Mutations in a nanobody designed against a Desertifilum DUF4327 protein

The surface covered by this nanobody is a largely helical face of a DUF4327 domain-containing protein from Desertifilum, where leucines and tryptophans lie among lysines and other polar residues. Binding has not been measured, and every structure and effect described here is a computational prediction.

Target sequence: MSQQVIHPMVKLQRQVQSLVDSKAIKPNDSIWKIALLYGDDWPRWKQELLAYEFTMQDPVGDLLAVEAWDDE

Starting nanobody: QVQLVETGGGLVQAGGSLRLSCAASGNSISLYNMGWFRQAPGKQRELVAAILSPDITDYADSVKGRFTISRDNTKGSVYLQMNSLKPEDTAVYYCAAGRLGRGLGVDEYWGRGTQVTVSS

In silico complex, binder last:
Amino acid sequence: MSQQVIHPMVKLQRQVQSLVDSKAIKPNDSIWKIALLYGDDWPRWKQELLAYEFTMQDPVGDLLAVEAWDDE
Amino acid sequence: QVQLVETGGGLVQAGGSLRLSCAASGNSISLYNMGWFRQAPGKQRELVAAILSPDITDYADSVKGRFTISRDNTKGSVYLQMNSLKPEDTAVYYCAAGRLGRGLGVDEYWGRGTQVTVSS
């Protein structure tokens, strides 16, 4: 059985999904809200999000809807 | 609890400068991520600048090189220096404080906003 490494964006998705499930944020909130909440992790997440062509204004729901991440 | 009050908004000619201040009271703001957001009529509220804990700064692409966020934890204040203002910068500007609380909770506070109007 090989060990599987979790994609970093899946980790972000799980964290954000937990906030939505607890109703701390809404799926229609813009992605910029993550910066205010996550602080010192934000520069890395922003670079990853931009690399996957997300914008700060995209709704959080769009991030949560991604089913597979391409590392190319 | 944190209370946030913005000051320094007003009318300014294109090319001018304006400095917004956000006075925080209550808990120490040194533990919070702080940001300036703006909302023009009919548009979504957008991030302008953030100063994150620790003191990491980030800016919207549309304001990079023109706006500077800073904070003074001794005074409990956050500032936005806005230079080279454009009519497109016209909006209500909001100060915000946020952090993840215990468990899955969120601490989030917003000011009432201050109007900035940039005339051409």
């Amino acid at each position: 059985m090989s060990q599987q490494v979790i994609h970093p964006m899946v980790k972000l998705q799980r964290q954000v999904q937990s906030l939505v499930d607890s109703k701390a944020i809404k799926p229609n909130d813009s992605i910029w809200k993550i910066a205010l909440l996550y602080g010192d992790d934000w520069p890395r997440w922003k670079q990853e999000l931009l690399a996957y062509e997300f914008t700060m204004q995209d709704p959080v729901g769009d991030l949560l809807a991604v089913e597979a991440w391409d590392d190319e | 609890q944190v209370q946030l009050v913005e000051t320094g908004g007003g009318l300014v000619q294109a090319g001018g400068s304006l400095r917004l201040s956000c006075a925080a009271s209550g808990n120490s703001i040194s533990l919070y991520n702080m940001g300036w957001f703006r909302q023009a009529p009919g548009k979504q509220r957008e991030l302008v600048a953030a100063i994150l804990s620790p003191d990491i700064t980030d800016y919207a692409d549309s304001v990079k090189g023109r706006f500077t966020i800073s904070r003074d934890n001794t005074k409990g204040s956050v500032y936005l220096q806005m230079n080279s203002l454009k009519p497109e910068d016209t909006a209500v500007y909001y100060c915000a404080a946020g952090r993840l609380g215990r468990g899955l909770g969120v601490d989030e506070y917003w000011g009432r906003g201050t109007q900035v109007t940039v005339s051409s």

Residues are numbered sequentially along each chain, without an antibody numbering scheme. Each mutant is made from, and compared with, the current lead, which is initially the starting nanobody.

In L52D/A97L, the CDR2 leucine being replaced rests on target G39 and W42, and the CDR3 alanine grazes target L36. The predicted effect is reduced target engagement, so the starting design stays. The mutant cannot be placed reliably on the target. A carboxylate may be a poor partner for the tryptophan ring, although added bulk at 97 could also contribute.

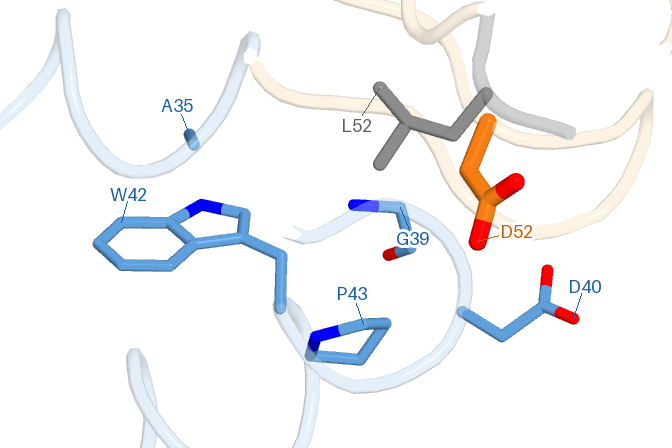
L52D near target A35, G39, D40, W42 and P43, with the old side chain gray, the new one orange and target residues blue. Each close-up shows one of several predicted models, with close polar atoms joined by dashes; the text follows the consensus of the predictions, so the two can differ.

L104P/V106I alters CDR3, where L104 skims target S18, L19 and S22, and V106 lies against target A24 and L37. The net result is improved predicted binding, and this mutant becomes the current lead. P104 sits against target S22 and makes a backbone hydrogen bond to it, while I106 additionally reaches target L19. Proline may steady the loop and isoleucine may fill the hydrophobic patch better, but their contributions cannot be separated.

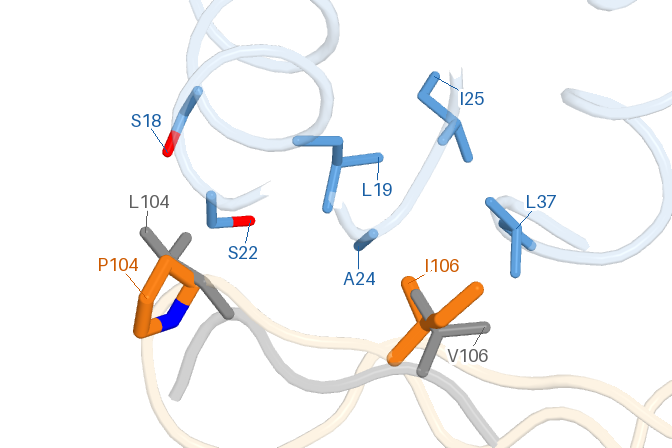
L104P/V106I with target S18, L19, S22, A24, I25 and L37.

G98L adds a side chain to a CDR3 glycine that only brushes target L36. The computed verdict is an improved binder, and the mutation is carried forward. L98 meets target K33, L36 and L37, and binder L52 also gains contact with target L36. The leucine probably buries nonpolar surface that glycine leaves uncovered.

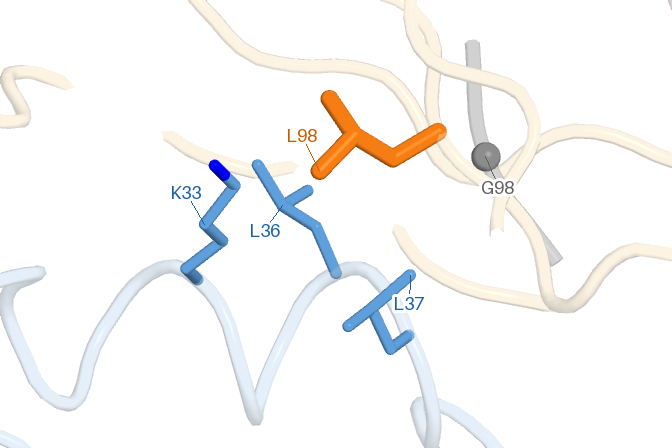
G98L beside target K33, L36 and L37.

Consider N33Y/M34I in CDR1, where N33 leans on target L36 and hydrogen-bonds to its backbone, while M34 hardly reaches that residue. The pair is predicted to worsen binding greatly and is dropped. No dependable binding geometry emerges. Tyrosine is plausibly too large to reproduce the close amide contact of asparagine, though M34I may share the blame.

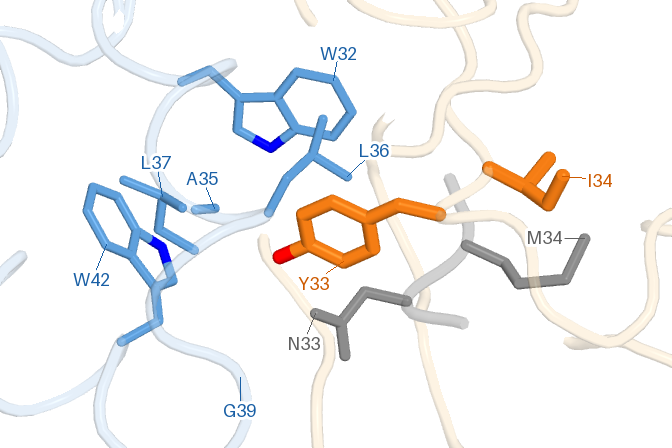
N33Y/M34I with target W32, A35, L36, L37, G39 and W42.

L100F/I106V changes CDR3 residues that cover target L19, L37 and Y38 (L100) and target A24 and L37 (I106). In silico, affinity declines relative to the current lead, which is retained. F100 keeps the same partners, whereas V106 holds only target L37, and contacts shift elsewhere. The shorter valine may give up packing that the aromatic ring does not repay.

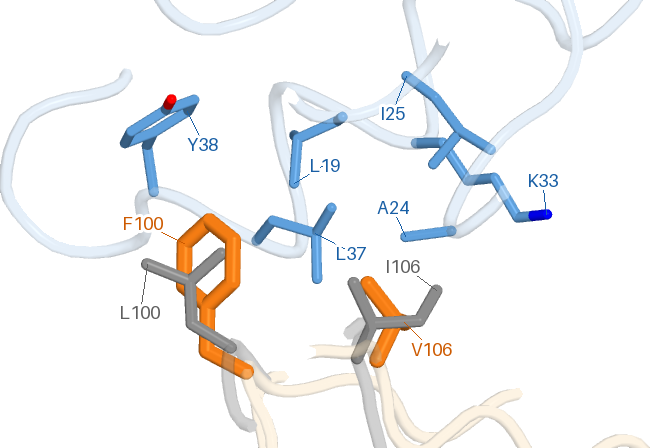
L100F/I106V among target L19, A24, I25, K33, L37 and Y38.

I56F/L98M replaces a CDR2 isoleucine resting on target P43 and the CDR3 leucine spanning target K33, L36 and L37. Once both are introduced, the modelled interaction is about as strong as before, and the current lead stands. F56 still meets target P43, and M98 retains target K33 and L36 but loses L37. Both sites appear to tolerate another sizeable hydrophobic residue, at least in combination.

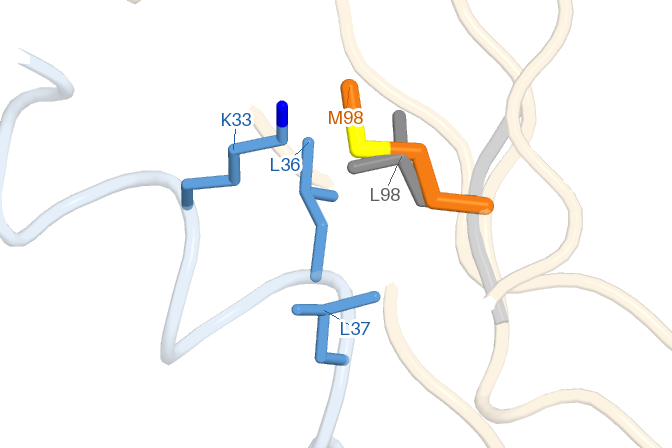
L98M beside target K33, L36 and L37.

G35E/D58F affects a CDR1 glycine at the edge of target L36 and a CDR2 aspartate that touches target W32, hydrogen-bonds to target W42 and forms a salt bridge with target K46. Predicted engagement is sharply reduced, and neither mutation is kept. The complex is too uncertain for contacts to be read. Glutamate may force charge and bulk against the target leucine, but this cannot be disentangled from the change at 58.

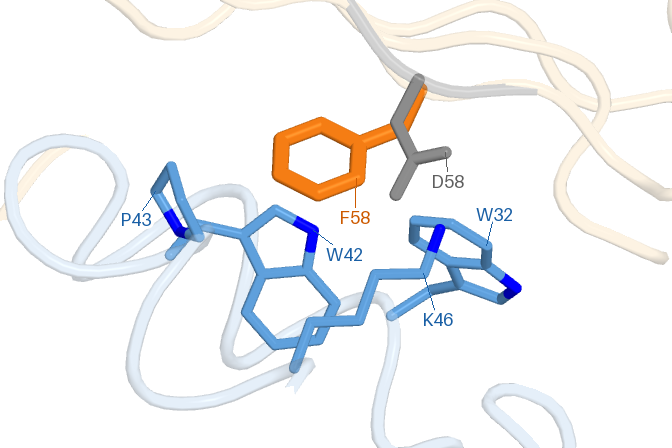
D58F superimposed on the earlier design's pose, with target W32, W42, P43 and K46.

L31S/G105T involves a CDR1 leucine with no consistent target contact and a CDR3 glycine that just reaches target A24. Overall, predicted binding improves, making this the current lead. S31 still has no stable partner and T105 only grazes target L19 and A24, so their own contacts do not explain the gain. Binder I106 now meets target I25 and binder P104 settles against target S22, which suggests an indirect adjustment of CDR3.

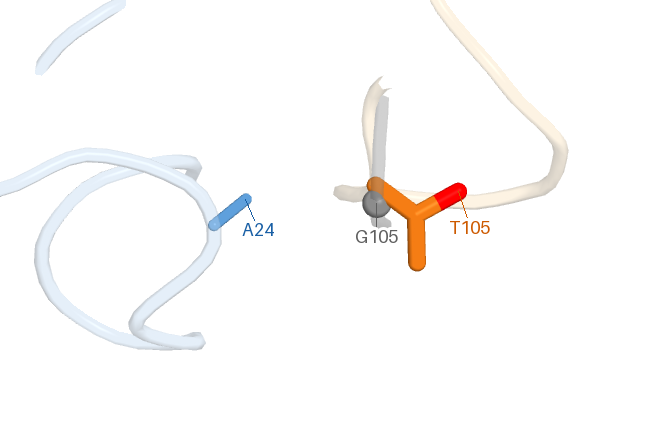
G105T next to target A24.

A50F/I106L enlarges a CDR2 alanine that skims target L36 and reshapes the CDR3 isoleucine lying across target L19, A24, I25 and L37. The prediction is a severely impaired binder, which is set aside. F50 gains target A35 and L36, but L106 contacts only target A24 and K33, and binder L100 loses target Y38. Either the new ring or the altered branching may displace CDR3 from its hydrophobic patch.

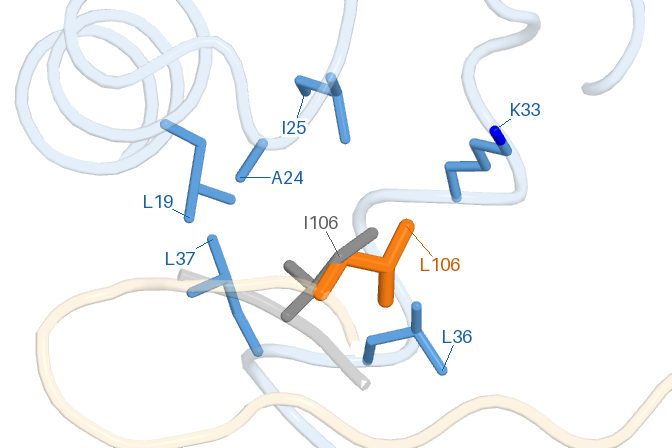
I106L with target L19, A24, I25, K33, L36 and L37.

Take next L52A/L98N, which removes the CDR2 leucine on target L36, G39 and W42 and the CDR3 leucine on target K33, L36 and L37. It is expected to bind far more weakly and is not adopted. Its position on the target is unresolved. Shortening one side chain and making the other polar probably strips hydrophobic cover from around target L36.

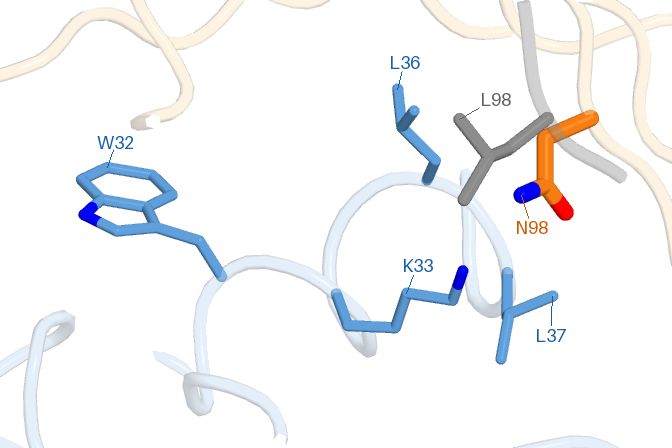
L98N near target W32, K33, L36 and L37.

M34T substitutes the CDR1 methionine that makes only glancing contact with target L36. Computed affinity is on par with that of the current lead, which stays in place. T34 touches target L36 just as lightly, suggesting that this side chain contributes little to the interface.

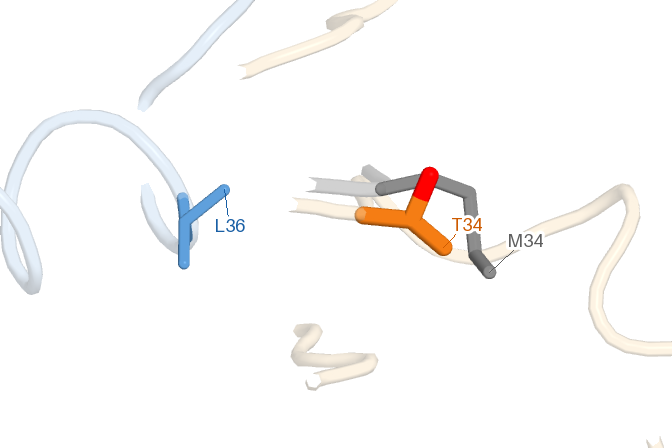
M34T next to target L36.

M34T/D58Y pairs the same CDR1 mutation with replacement of the CDR2 aspartate bonded to target W42 and K46. With both in place, the predicted interaction strengthens, and both pass into the current lead. Y58 exchanges the hydrogen bond and salt bridge for contact with target M56, while binder L52 gains target A35 and binder S53 rests on target D40. Since M34T alone is neutral, tyrosine is the likely source of the gain, perhaps because the new packing outweighs the lost polar bonds.

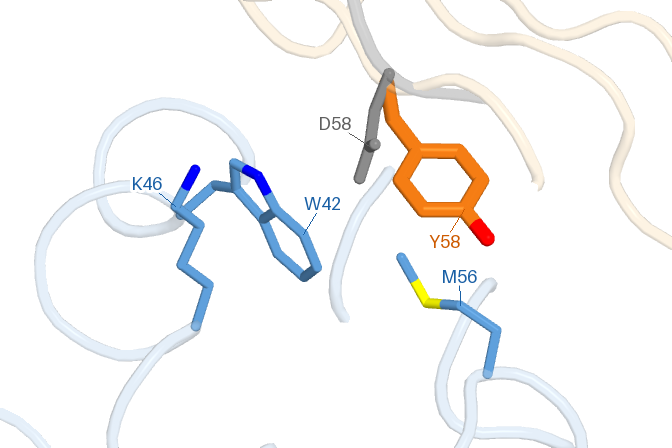
D58Y with target W42, K46 and M56.

S53N/P104D changes the CDR2 serine on target D40 and the CDR3 proline on target S22. The modelled effect is reduced engagement, so the current lead is unchanged. D104 keeps the backbone bond to target S22 and adds a hydrogen bond to target S18, but N53 only brushes target G39 and D40, and binder L100 loses target L19. The extra hydrogen bond apparently fails to offset looser packing.

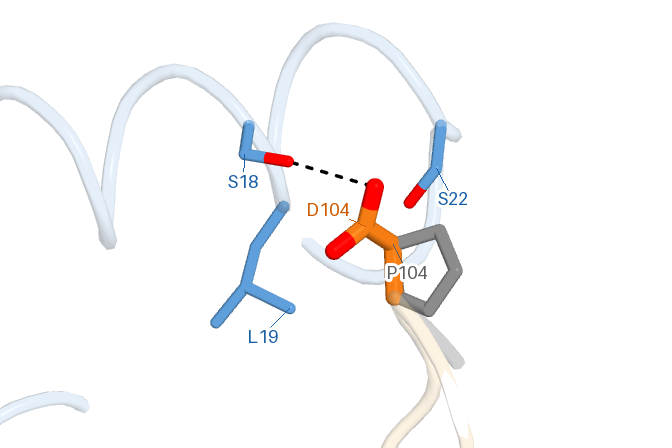
P104D beside target S18, L19 and S22.

Y58L/I106L puts leucine in place of the CDR2 tyrosine on target M56 and the CDR3 isoleucine on target L19, I25 and L37. The upshot is much poorer predicted binding, and the mutant is discarded. L58 moves to target W42, L106 trades target L19 and I25 for A24, and binder S53 loses target D40. Both mutants containing I106L lose target L19 and I25, which hints that isoleucine's shape matters, although neither tests it alone.

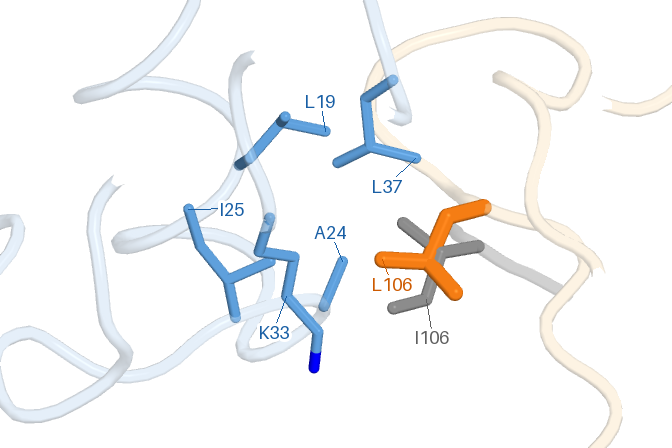
I106L among target L19, A24, I25, K33 and L37.

E108W replaces the CDR3 glutamate that forms a salt bridge with target K33. The computed verdict is a greatly impaired binder, and glutamate is retained. No trustworthy arrangement of the complex is found. Loss of the charge pair is a likely cause, possibly compounded by the bulk of tryptophan.

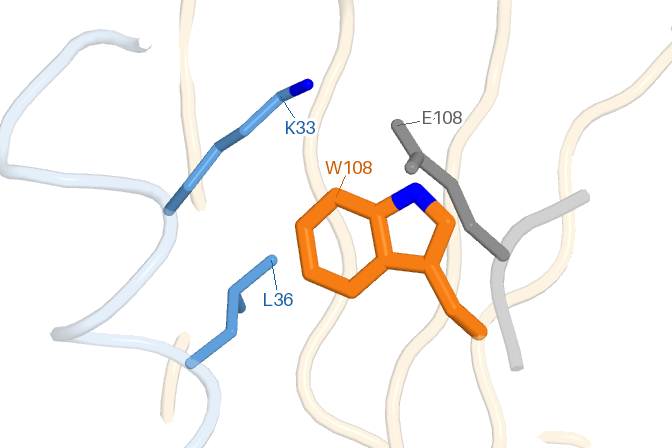
E108W near target K33 and L36.

Consider Y58F, which removes only the hydroxyl from the CDR2 tyrosine lying on target M56. It worsens predicted binding, so tyrosine stays. F58 touches target A35 and W42 as well as M56, but binder L52 loses target A35 and binder S53 loses target D40. No hydrogen bond to the target is seen for the hydroxyl, which may instead favor a ring position that suits the rest of CDR2.

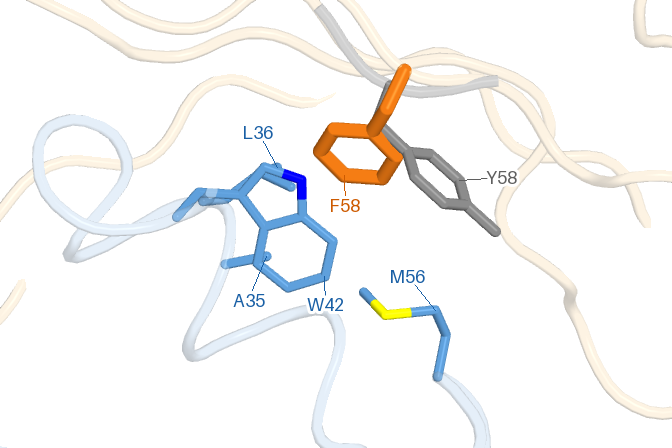
Y58F with target A35, L36, W42 and M56.

L98D/P104L exchanges the CDR3 leucine on target K33, L36 and L37 for aspartate and reverts the proline on target S22. In silico, affinity falls far below that of the current lead, and the pair is rejected. The mutant has no well-defined placement. Burying a carboxylate against the target leucines is probably costly despite the nearby lysine, and losing proline may add to the penalty.

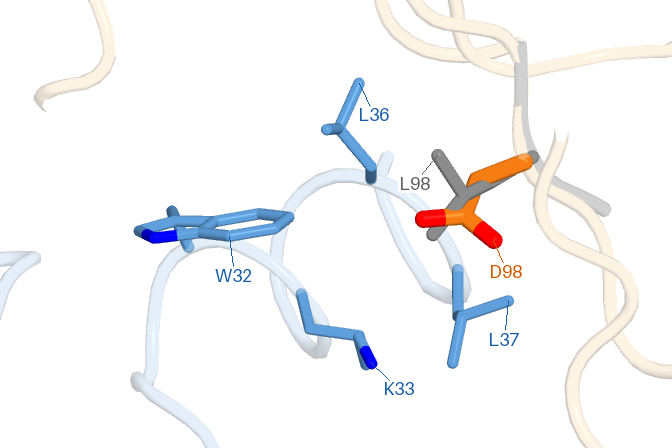
L98D superimposed on the earlier design's pose, with target W32, K33, L36 and L37.

I56T/L100P alters the CDR2 isoleucine on target P43 and the CDR3 leucine on target L19, L37 and Y38. Once these mutations are made, the modelled interaction weakens, and they are not kept. T56 leaves target P43 and merely grazes target W42, while P100 loses target L19. Binder L52 and L98 also lose target A35 and K33, respectively. Both replacements seem to offer too little hydrophobic reach.

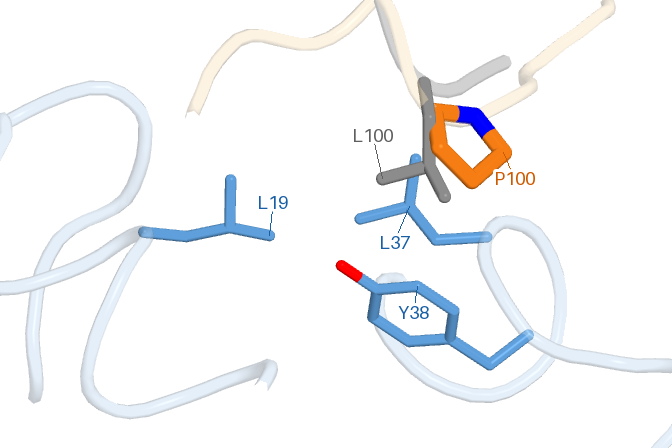
L100P beside target L19, L37 and Y38.

The best design overall carries L31S/M34T/D58Y/G98L/L104P/G105T/V106I. It is predicted to bind far better than the starting nanobody, through a confidently modelled interface.

Final sequence: QVQLVETGGGLVQAGGSLRLSCAASGNSISSYNTGWFRQAPGKQRELVAAILSPDITYYADSVKGRFTISRDNTKGSVYLQMNSLKPEDTAVYYCAALRLGRGPTIDEYWGRGTQVTVSS

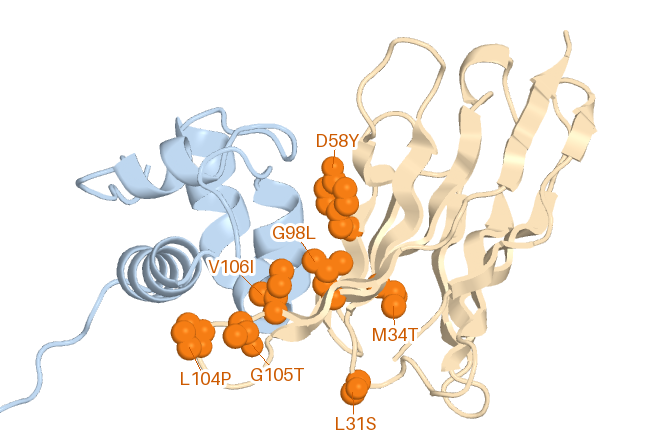
The whole final complex, with the target pale blue, the binder pale orange and side chains that differ from the start as orange spheres.

The predictions favor a binder that covers target L36 and L37 and their surroundings with well-fitted hydrophobic side chains. In CDR3, this means leucine or perhaps methionine at 98, leucine at 100, and isoleucine at 106 reaching target L19 and I25, with proline at 104 against target S22. In CDR2, it means leucine at 52, serine at 53, a sizeable nonpolar residue at 56 over target P43, and tyrosine at 58 against target M56. Binder framework residues F37, L47 and W110 cover target W32, but are untested by mutation. The polar contacts that appear worth preserving join binder N33 to the backbone of target L36 and binder E108 to target K33.

The predictions disfavor small or polar replacements for the binder's leucines at 52 and 98, large residues at 33, 35 and 50, leucine at 106, phenylalanine or leucine in place of Y58, and tryptophan at 108. Single mutations support the preferences for L98, Y58 and E108, whereas the others rest on paired mutations and are less certain. A new contact at the mutated site does not ensure better predicted binding, particularly when other residues lose their packing.